# Reading an antibody interface with a HicA toxin

An arginine on a β-strand is the landmark of this site, offering an antibody a positive charge, a long aliphatic stem and backbone groups for hydrogen bonding. It belongs to a bacterial HicA family toxin from a type II toxin-antitoxin system, and beside it lies a helix bearing lysines. All structures here came from modelling, and all effects on binding are predictions from scoring those models, not measurements.

Target sequence: MNLVYSCVLCIITHTNSADIIKRLKADGWYRLNTVGSHHQFKHPTKPGKVTVPHPKKDLPEPTLRSIMKQAGLK

Starting antibody Fv: VH: QVQLQESGPGLVKPSETLSLTCAVSGYSISSRYYWGWIRQPPGKGLEWIGSIYASGVTFYNPSLKSRVTISVDTSKNQFSLKLSSVTAADTAVYYCAGGYTPAYGFDNWGQGTLVTVSS VL: QSVLTQPPSVSAAPGQKVTISCSGSSSNIGYEDVSWYQQLPGTAPKKLIYDDNKRPSGIPDRFSGSKSGTSATLGITGLQTGDEADYYCGTTLIGGNYVFGGGTKLEIK

Backbone model:
Amino acid sequence: MNLVYSCVLCIITHTNSADIIKRLKADGWYRLNTVGSHHQFKHPTKPGKVTVPHPKKDLPEPTLRSIMKQAGLK
Amino acid sequence: QVQLQESGPGLVKPSETLSLTCAVSGYSISSRYYWGWIRQPPGKGLEWIGSIYASGVTFYNPSLKSRVTISVDTSKNQFSLKLSSVTAADTAVYYCAGGYTPAYGFDNWGQGTLVTVSS
Amino acid sequence: QSVLTQPPSVSAAPGQKVTISCSGSSSNIGYEDVSWYQQLPGTAPKKLIYDDNKRPSGIPDRFSGSKSGTSATLGITGLQTGDEADYYCGTTLIGGNYVFGGGTKLEIK
Repeated sequence: MNLVYSCVLCIITHTNSADIIKRLKADGWYRLNTVGSHHQFKHPTKPGKVTVPHPKKDLPEPTLRSIMKQAGLK
Repeated sequence: QVQLQESGPGLVKPSETLSLTCAVSGYSISSRYYWGWIRQPPGKGLEWIGSIYASGVTFYNPSLKSRVTISVDTSKNQFSLKLSSVTAADTAVYYCAGGYTPAYGFDNWGQGTLVTVSS
Repeated sequence: QSVLTQPPSVSAAPGQKVTISCSGSSSNIGYEDVSWYQQLPGTAPKKLIYDDNKRPSGIPDRFSGSKSGTSATLGITGLQTGDEADYYCGTTLIGGNYVFGGGTKLEIK
């Protein structure tokens, strides 16, 4: 499992916040509100909210993983 | 192919409720599509009225929000618009439309139906 | 400003190029994805551009979209008399609402 996840991380390493936001929007997430640098997204059929720090040139890997998990992506 | 068709009365009296239905064919309304109502007064621009998902989540133009209800009937594969307390300013062509995601706007449009508000 | 501003009209000769602007703010055009719509006389609008610069299937590449800062631009090259129409930009707003620009009438002279 580690090698497979390492390849996934290589694909999305150095992902900026704008790219993640575009992926969220393509999946149907819409911007609910913004609190400081934290942009909150909601989905009409998926539970919960997703928070993306923006703008960020390079999202930290733990943050990116958390965003992807909350969005049900990958 | 997705097809949308508006239906409802073409003439509504002032102070009454404008009521329209959009029938969707070629696609299930309970899918992930974003369903909307847009109007266009004669000779004027497009005005977004509101949108709904099959889940019942709604979004309304703030200028109309107090008078608008949009609903979905998944068993009939239809969604509807009610606009209360109409005046002559509500005379317009009314379009129903659908899109994949709000960010990408509206892909599929009905042909539009003129609703006239007149005594 | 949350209102999207377009010039009321533009004109050009057949075969030429035209651009149509859509001006907004950092909270709309500067953040959200822009779509463009064509409305031929007597017809429903048709989406020409989405996600700022992408074309739906069937839209020829002489239609193009771009965005810089808080302004979006629709470009049309090789103008044909059949391009005479009203053109609208549109985008989402914070909270999930939608908005259209005021529209631009393209005249082919």

HC and LC denote the antibody's heavy and light chains, each numbered sequentially.

In the starting model, LC Tyr31, Glu32 and Ile94 gathered around that arginine, target Arg31, while LC Ser27 and Gly95 made backbone hydrogen bonds to it. LC Asp33, Asp51 and Asp52 formed salt bridges with target Lys22. CDR-H3 lay against target Lys25 and Ala26 at the helix's end, and CDR-H2 met target Tyr30 and Pro44.

## CDR-H3, CDR-H2 and the target strand

Trial 1 combined HC Tyr100→Asn + HC Tyr104→Thr + LC Leu93→Asp + LC Ile94→Arg and was far inferior to the starting design by the score. No reliable pose emerged. The substitutions removed CDR-H3 rings near target Ala26 and put charges into CDR-L3, where Ile94 had rested on target Arg31 and Asn33. Lost packing or repulsion between arginines could have contributed, but neither was isolated.

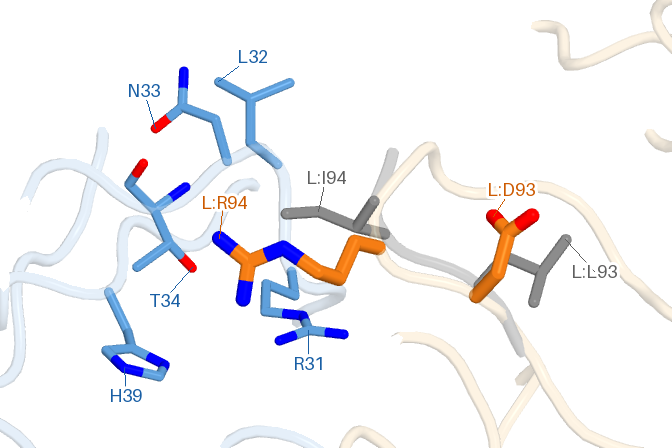
LC Ile94→Arg + LC Leu93→Asp, laid onto the earlier pose near target Arg31, Asn33 and His39, with old side chains gray, new ones orange and target residues blue. These views use one predicted model apiece and draw its polar contacts as dashes; the text counts only contacts that most of the models share.

In trial 2, HC Phe59→His scored about level with the starting design. Either ring at this CDR-H2 position lay against target Tyr30, suggesting that the contact tolerated some polarity. Phenylalanine stayed.

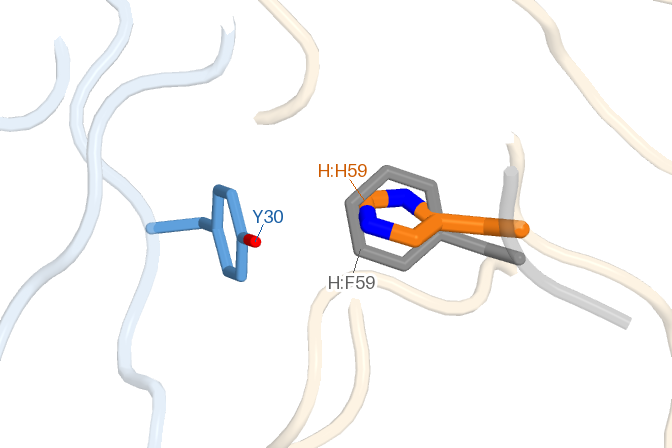
HC Phe59→His beside target Tyr30.

Trial 3, LC Ile94→Leu, made no appreciable difference to the score. Leucine kept the contacts with target Arg31 and Asn33 and also reached Leu32. Elsewhere, HC Val57 met target Pro44 and LC Tyr31 met target His54, while HC Ser55 lost its hydrogen bond to the Pro44 backbone. The rearrangement brought no net benefit and was not kept.

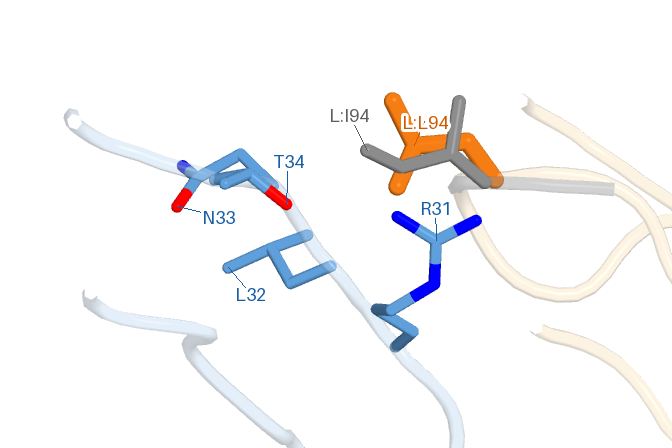
LC Ile94→Leu along target Arg31, Leu32, Asn33 and Thr34.

HC Tyr104→Ser, in trial 4, proved inferior by the score. Tyrosine had covered target Ala26, whereas serine made no lasting contact, and the hydrogen bond from HC Thr101 to the target Lys25 backbone also disappeared. The large ring probably both buried the alanine and helped seat CDR-H3, so it was retained.

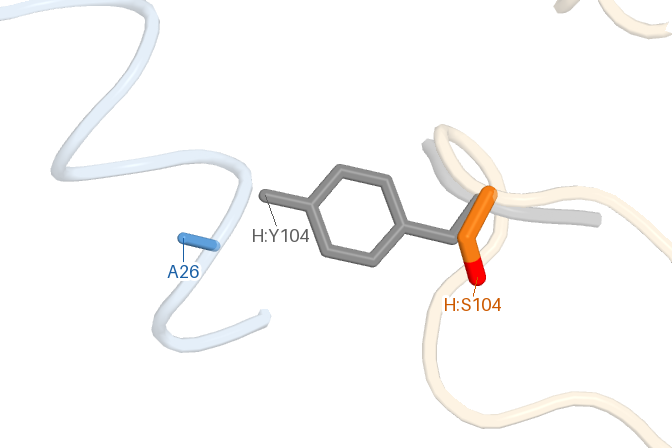
HC Tyr104→Ser opposite target Ala26.

## The helix end and the CDR-L1 contact

Trial 5 introduced HC Thr101→Ser + LC Tyr31→Asp + LC Leu93→Gly + LC Ile94→Thr and roughly matched the starting design. HC Ser101 only grazed target Lys25 and Gly28, without threonine's hydrogen bond. LC Asp31 gave up tyrosine's contacts with target Ile21 and His39 but made backbone hydrogen bonds with Lys25 and Arg31. In CDR-L3, Gly93 brushed target Arg31 and Thr94 packed only against Asn33.

LC Ser27 also lost its bond to target Arg31, while LC Asp33 gained a salt bridge to target Lys25 and HC Val57 reached target Pro44. Gains and losses may have cancelled, and none of the substitutions was adopted.

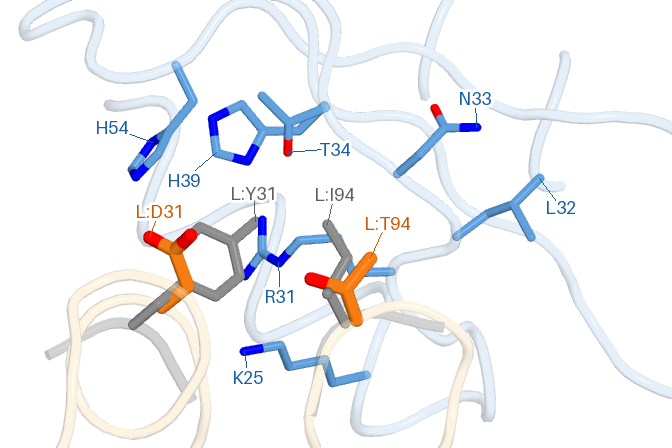
LC Tyr31→Asp + LC Ile94→Thr near target Lys25, Arg31, Asn33 and His39.

With HC Thr101→Val, trial 6 was superior by the score and became the best design so far. Threonine's hydrogen bond to the target Lys25 backbone gave way to packing against Gly28, just past the helix. Valine has nearly the same shape, with a methyl replacing the hydroxyl. Because glycine leaves its backbone accessible, close nonpolar contact may have been worth more here than a hydrogen bond competing with water.

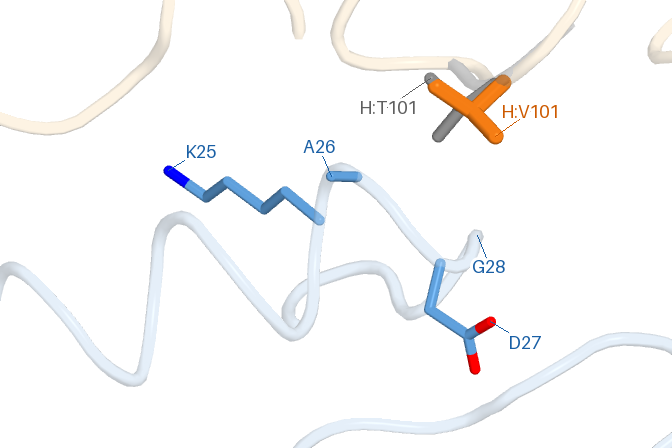
HC Thr101→Val beside target Lys25, Ala26, Asp27 and Gly28.

Trial 7 made HC Phe59→Val + HC Val101→Thr + HC Ala103→Thr + LC Tyr31→Asp, and the score judged it inferior to the trial 6 design. HC Val59 no longer reached target Tyr30, although Thr101 and Thr103 kept the CDR-H3 packing on target Gly28 and Lys25. LC Asp31 again left target Ile21 and His39 uncovered, and LC Asp33 again bridged to target Lys25. Reversing the previous gain and losing aromatic packing were both plausible costs, but they could not be separated. The set was discarded.

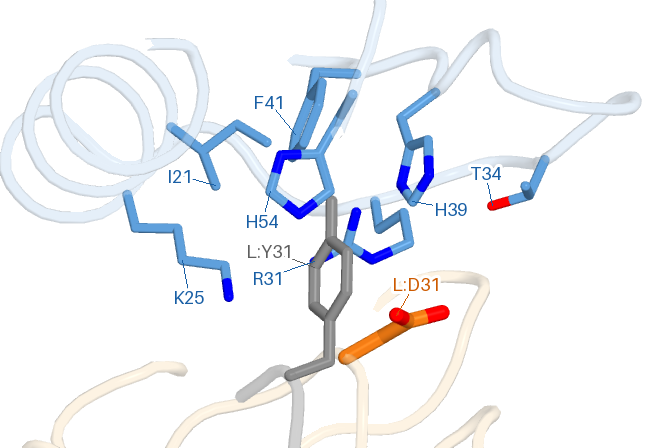
LC Tyr31→Asp among target Ile21, Lys25, Arg31, His39 and His54.

For trial 8, HC Phe59→Met left the score essentially unchanged and was not carried forward. Methionine still lay against target Tyr30, and HC Arg32 gained a hydrogen bond to the target Asp27 backbone. Together with the histidine and valine variants, this suggested that reaching Tyr30 mattered more than having an aromatic ring.

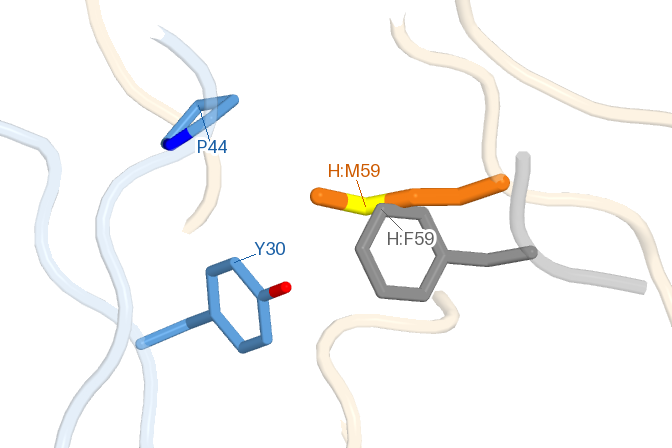
HC Phe59→Met near target Tyr30 and Pro44.

Trial 9 tested LC Tyr31→Ile, which was superior by the score and became the best design so far. Tyrosine had packed against target Ile21, Lys25, Arg31 and His39 and hydrogen-bonded to His39. Isoleucine lost that bond but kept the backbone hydrogen bond to Lys25, and it packed against Arg31, His39 and His54. A compact hydrophobic group may have fitted better between the arginine stem and the histidine rings, though the contacts alone did not settle the reason.

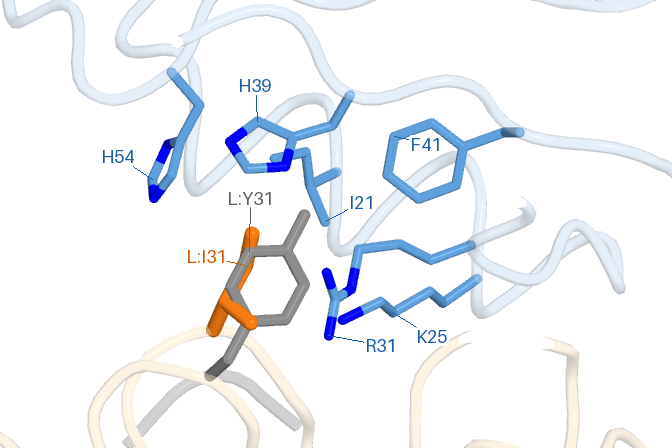
LC Tyr31→Ile among target Ile21, Lys25, Arg31, His39 and His54.

## The acidic cluster at target Lys22

LC Asp51→Ser, in trial 10, was on a par with the trial 9 design and was not adopted. Its CDR-L2 salt bridge to target Lys22 became a hydrogen bond, and LC Ile31 picked up contact with target Ile21. With LC Asp33 and Asp52 still pairing with the lysine, this charge was probably redundant.

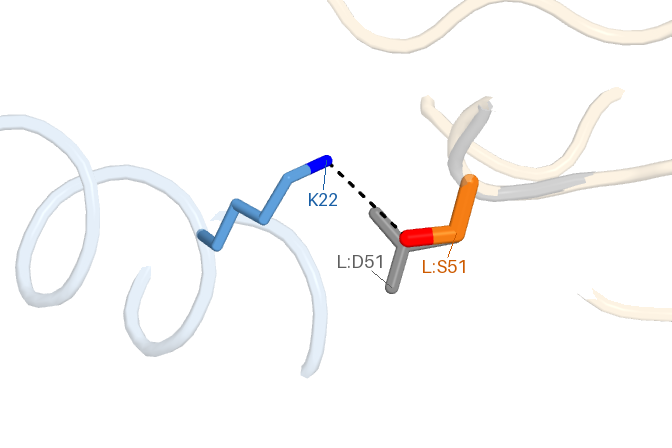
LC Asp51→Ser facing target Lys22.

Trial 11 brought together HC Arg32→His + LC Asp33→Phe + LC Asp52→Thr + LC Gly95→Ser. By the score it was far inferior to the best design so far, and modelling found no dependable pose. Both aspartates had formed salt bridges with target Lys22, and LC Gly95 had bonded backbone to backbone with target Arg31. HC Arg32, in CDR-H1, had by then only grazed target Asp27. Stripping the acidic cluster was a likely cause, but added bulk at LC position 33 or 95 could also have interfered.

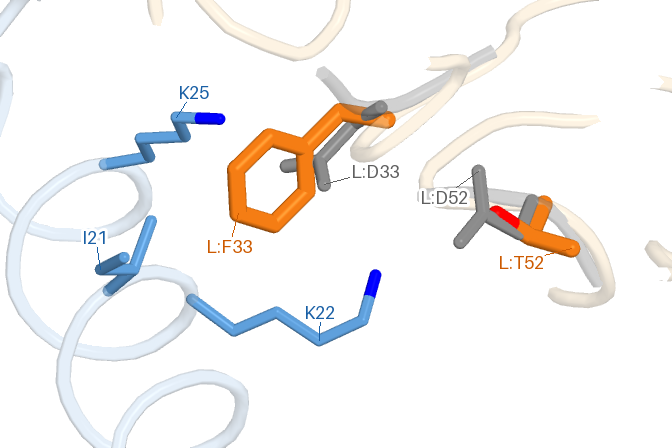
LC Asp33→Phe + LC Asp52→Thr, laid onto the earlier pose near target Ile21, Lys22 and Lys25.

## The Pro44 loop and the CDR3 contacts

In trial 12, HC Tyr53→Ile gave much the same score as the trial 9 design, which stayed in place. Isoleucine took over this CDR-H2 contact with target Pro44, and HC Pro102 settled against target Gly28. The proline's nonpolar ring apparently accepted an aliphatic partner as readily as an aromatic one.

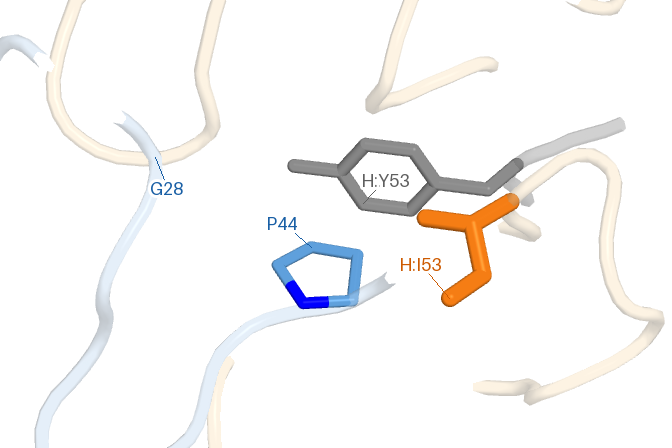
HC Tyr53→Ile near target Pro44 and Gly28.

Trial 13 joined HC Tyr53→Ile + HC Ala54→Pro + HC Tyr100→Val + LC Asp51→Ser. It came out superior by the score and became the best design so far. HC Ile53 remained on target Pro44, LC Ser51 scarcely reached target Lys22, and neither HC Pro54 nor Val100 made steady target contact. The new packing appeared elsewhere: HC Tyr33 against target Pro44 and Thr45, and HC Pro102 against target Tyr30.

HC Ile53 and LC Ser51 had each been neutral alone. Proline may have restrained CDR-H2, or valine may have let neighbouring loops settle, but the gain could be credited only to the combination.

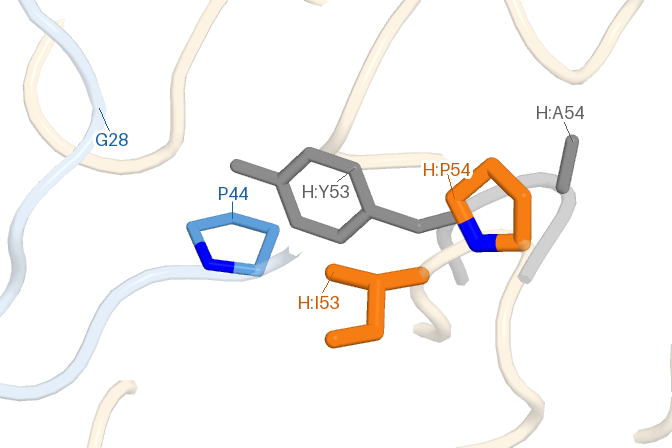
HC Tyr53→Ile + HC Ala54→Pro near target Gly28 and Pro44.

Trial 14, HC Val101→Ser, ranked as inferior by the score, so valine stayed. Serine restored the hydrogen bond to the target Lys25 backbone but gave up the packing on Gly28. LC Glu32 gained packing on target Arg31 and LC Asp33 a salt bridge to target Lys25, without making up the difference. As in trial 6, nonpolar contact seemed to suit this spot better than a hydroxyl.

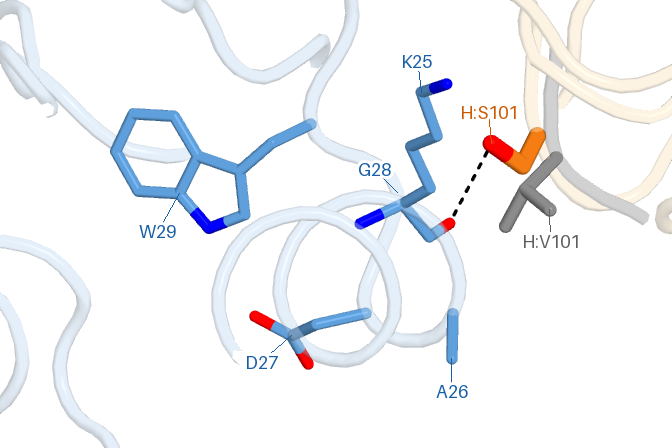
HC Val101→Ser beside target Lys25, Ala26, Asp27, Gly28 and Trp29.

LC Ile94→Val, in trial 15, neither raised nor lowered the score appreciably and was not kept. Valine retained target Arg31 and Asn33 but lost Leu32, which isoleucine contacted in this background. As the leucine variant had suggested, touching Leu32 appeared to matter little.

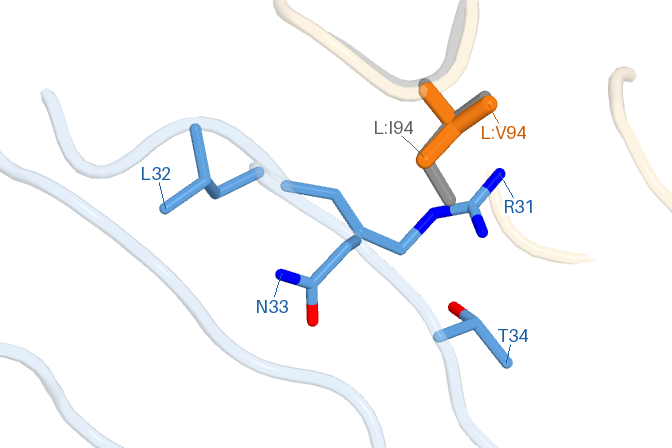
LC Ile94→Val along target Arg31, Leu32, Asn33 and Thr34.

## The whole interface

The trial 13 design was the overall best, far superior to the start by the score and with a confidently predicted interface. It carried HC Tyr53→Ile + HC Ala54→Pro + HC Tyr100→Val + HC Thr101→Val + LC Tyr31→Ile + LC Asp51→Ser.

Final antibody Fv: VH: QVQLQESGPGLVKPSETLSLTCAVSGYSISSRYYWGWIRQPPGKGLEWIGSIIPSGVTFYNPSLKSRVTISVDTSKNQFSLKLSSVTAADTAVYYCAGGVVPAYGFDNWGQGTLVTVSS VL: QSVLTQPPSVSAAPGQKVTISCSGSSSNIGIEDVSWYQQLPGTAPKKLIYSDNKRPSGIPDRFSGSKSGTSATLGITGLQTGDEADYYCGTTLIGGNYVFGGGTKLEIK

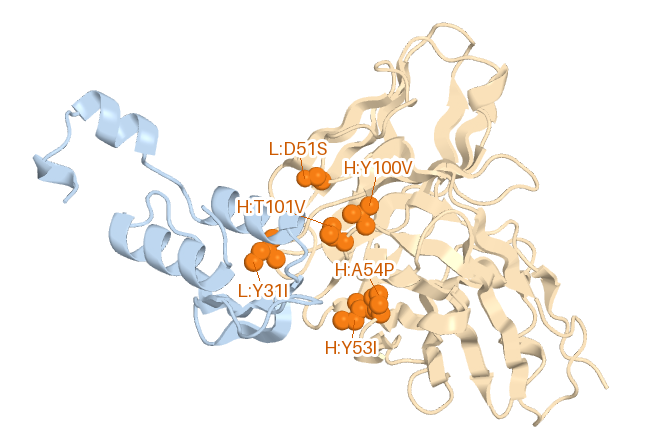
The final complex, with the target pale blue, the antibody pale orange and side chains that differ from the start as orange spheres.

The predictions favor compact, branched hydrophobic residues at HC position 101, against target Gly28, and LC position 31, among target Ile21, Arg31, His39 and His54. Both outscored residues that offered a side-chain hydrogen bond. They also favor keeping HC Tyr104 over target Ala26 and enough length at HC position 59 to reach target Tyr30. Tyrosine or isoleucine served at HC position 53, and isoleucine, leucine or valine at LC position 94. HC Pro54 and Val100 are supported only within their combination.

Around this packing, the best model retained LC Glu32 paired with target Lys25 and Arg31, LC Asp33 and Asp52 paired with target Lys22, and backbone bonds from LC Ser27 and Gly95 to target Arg31. LC Asp51 was dispensable. The predictions argue against a hydroxyl at HC position 101 or serine at HC position 104. More tentatively, since the evidence came from combined substitutions, they discourage charging CDR-L3 or removing LC Asp33 and Asp52 together.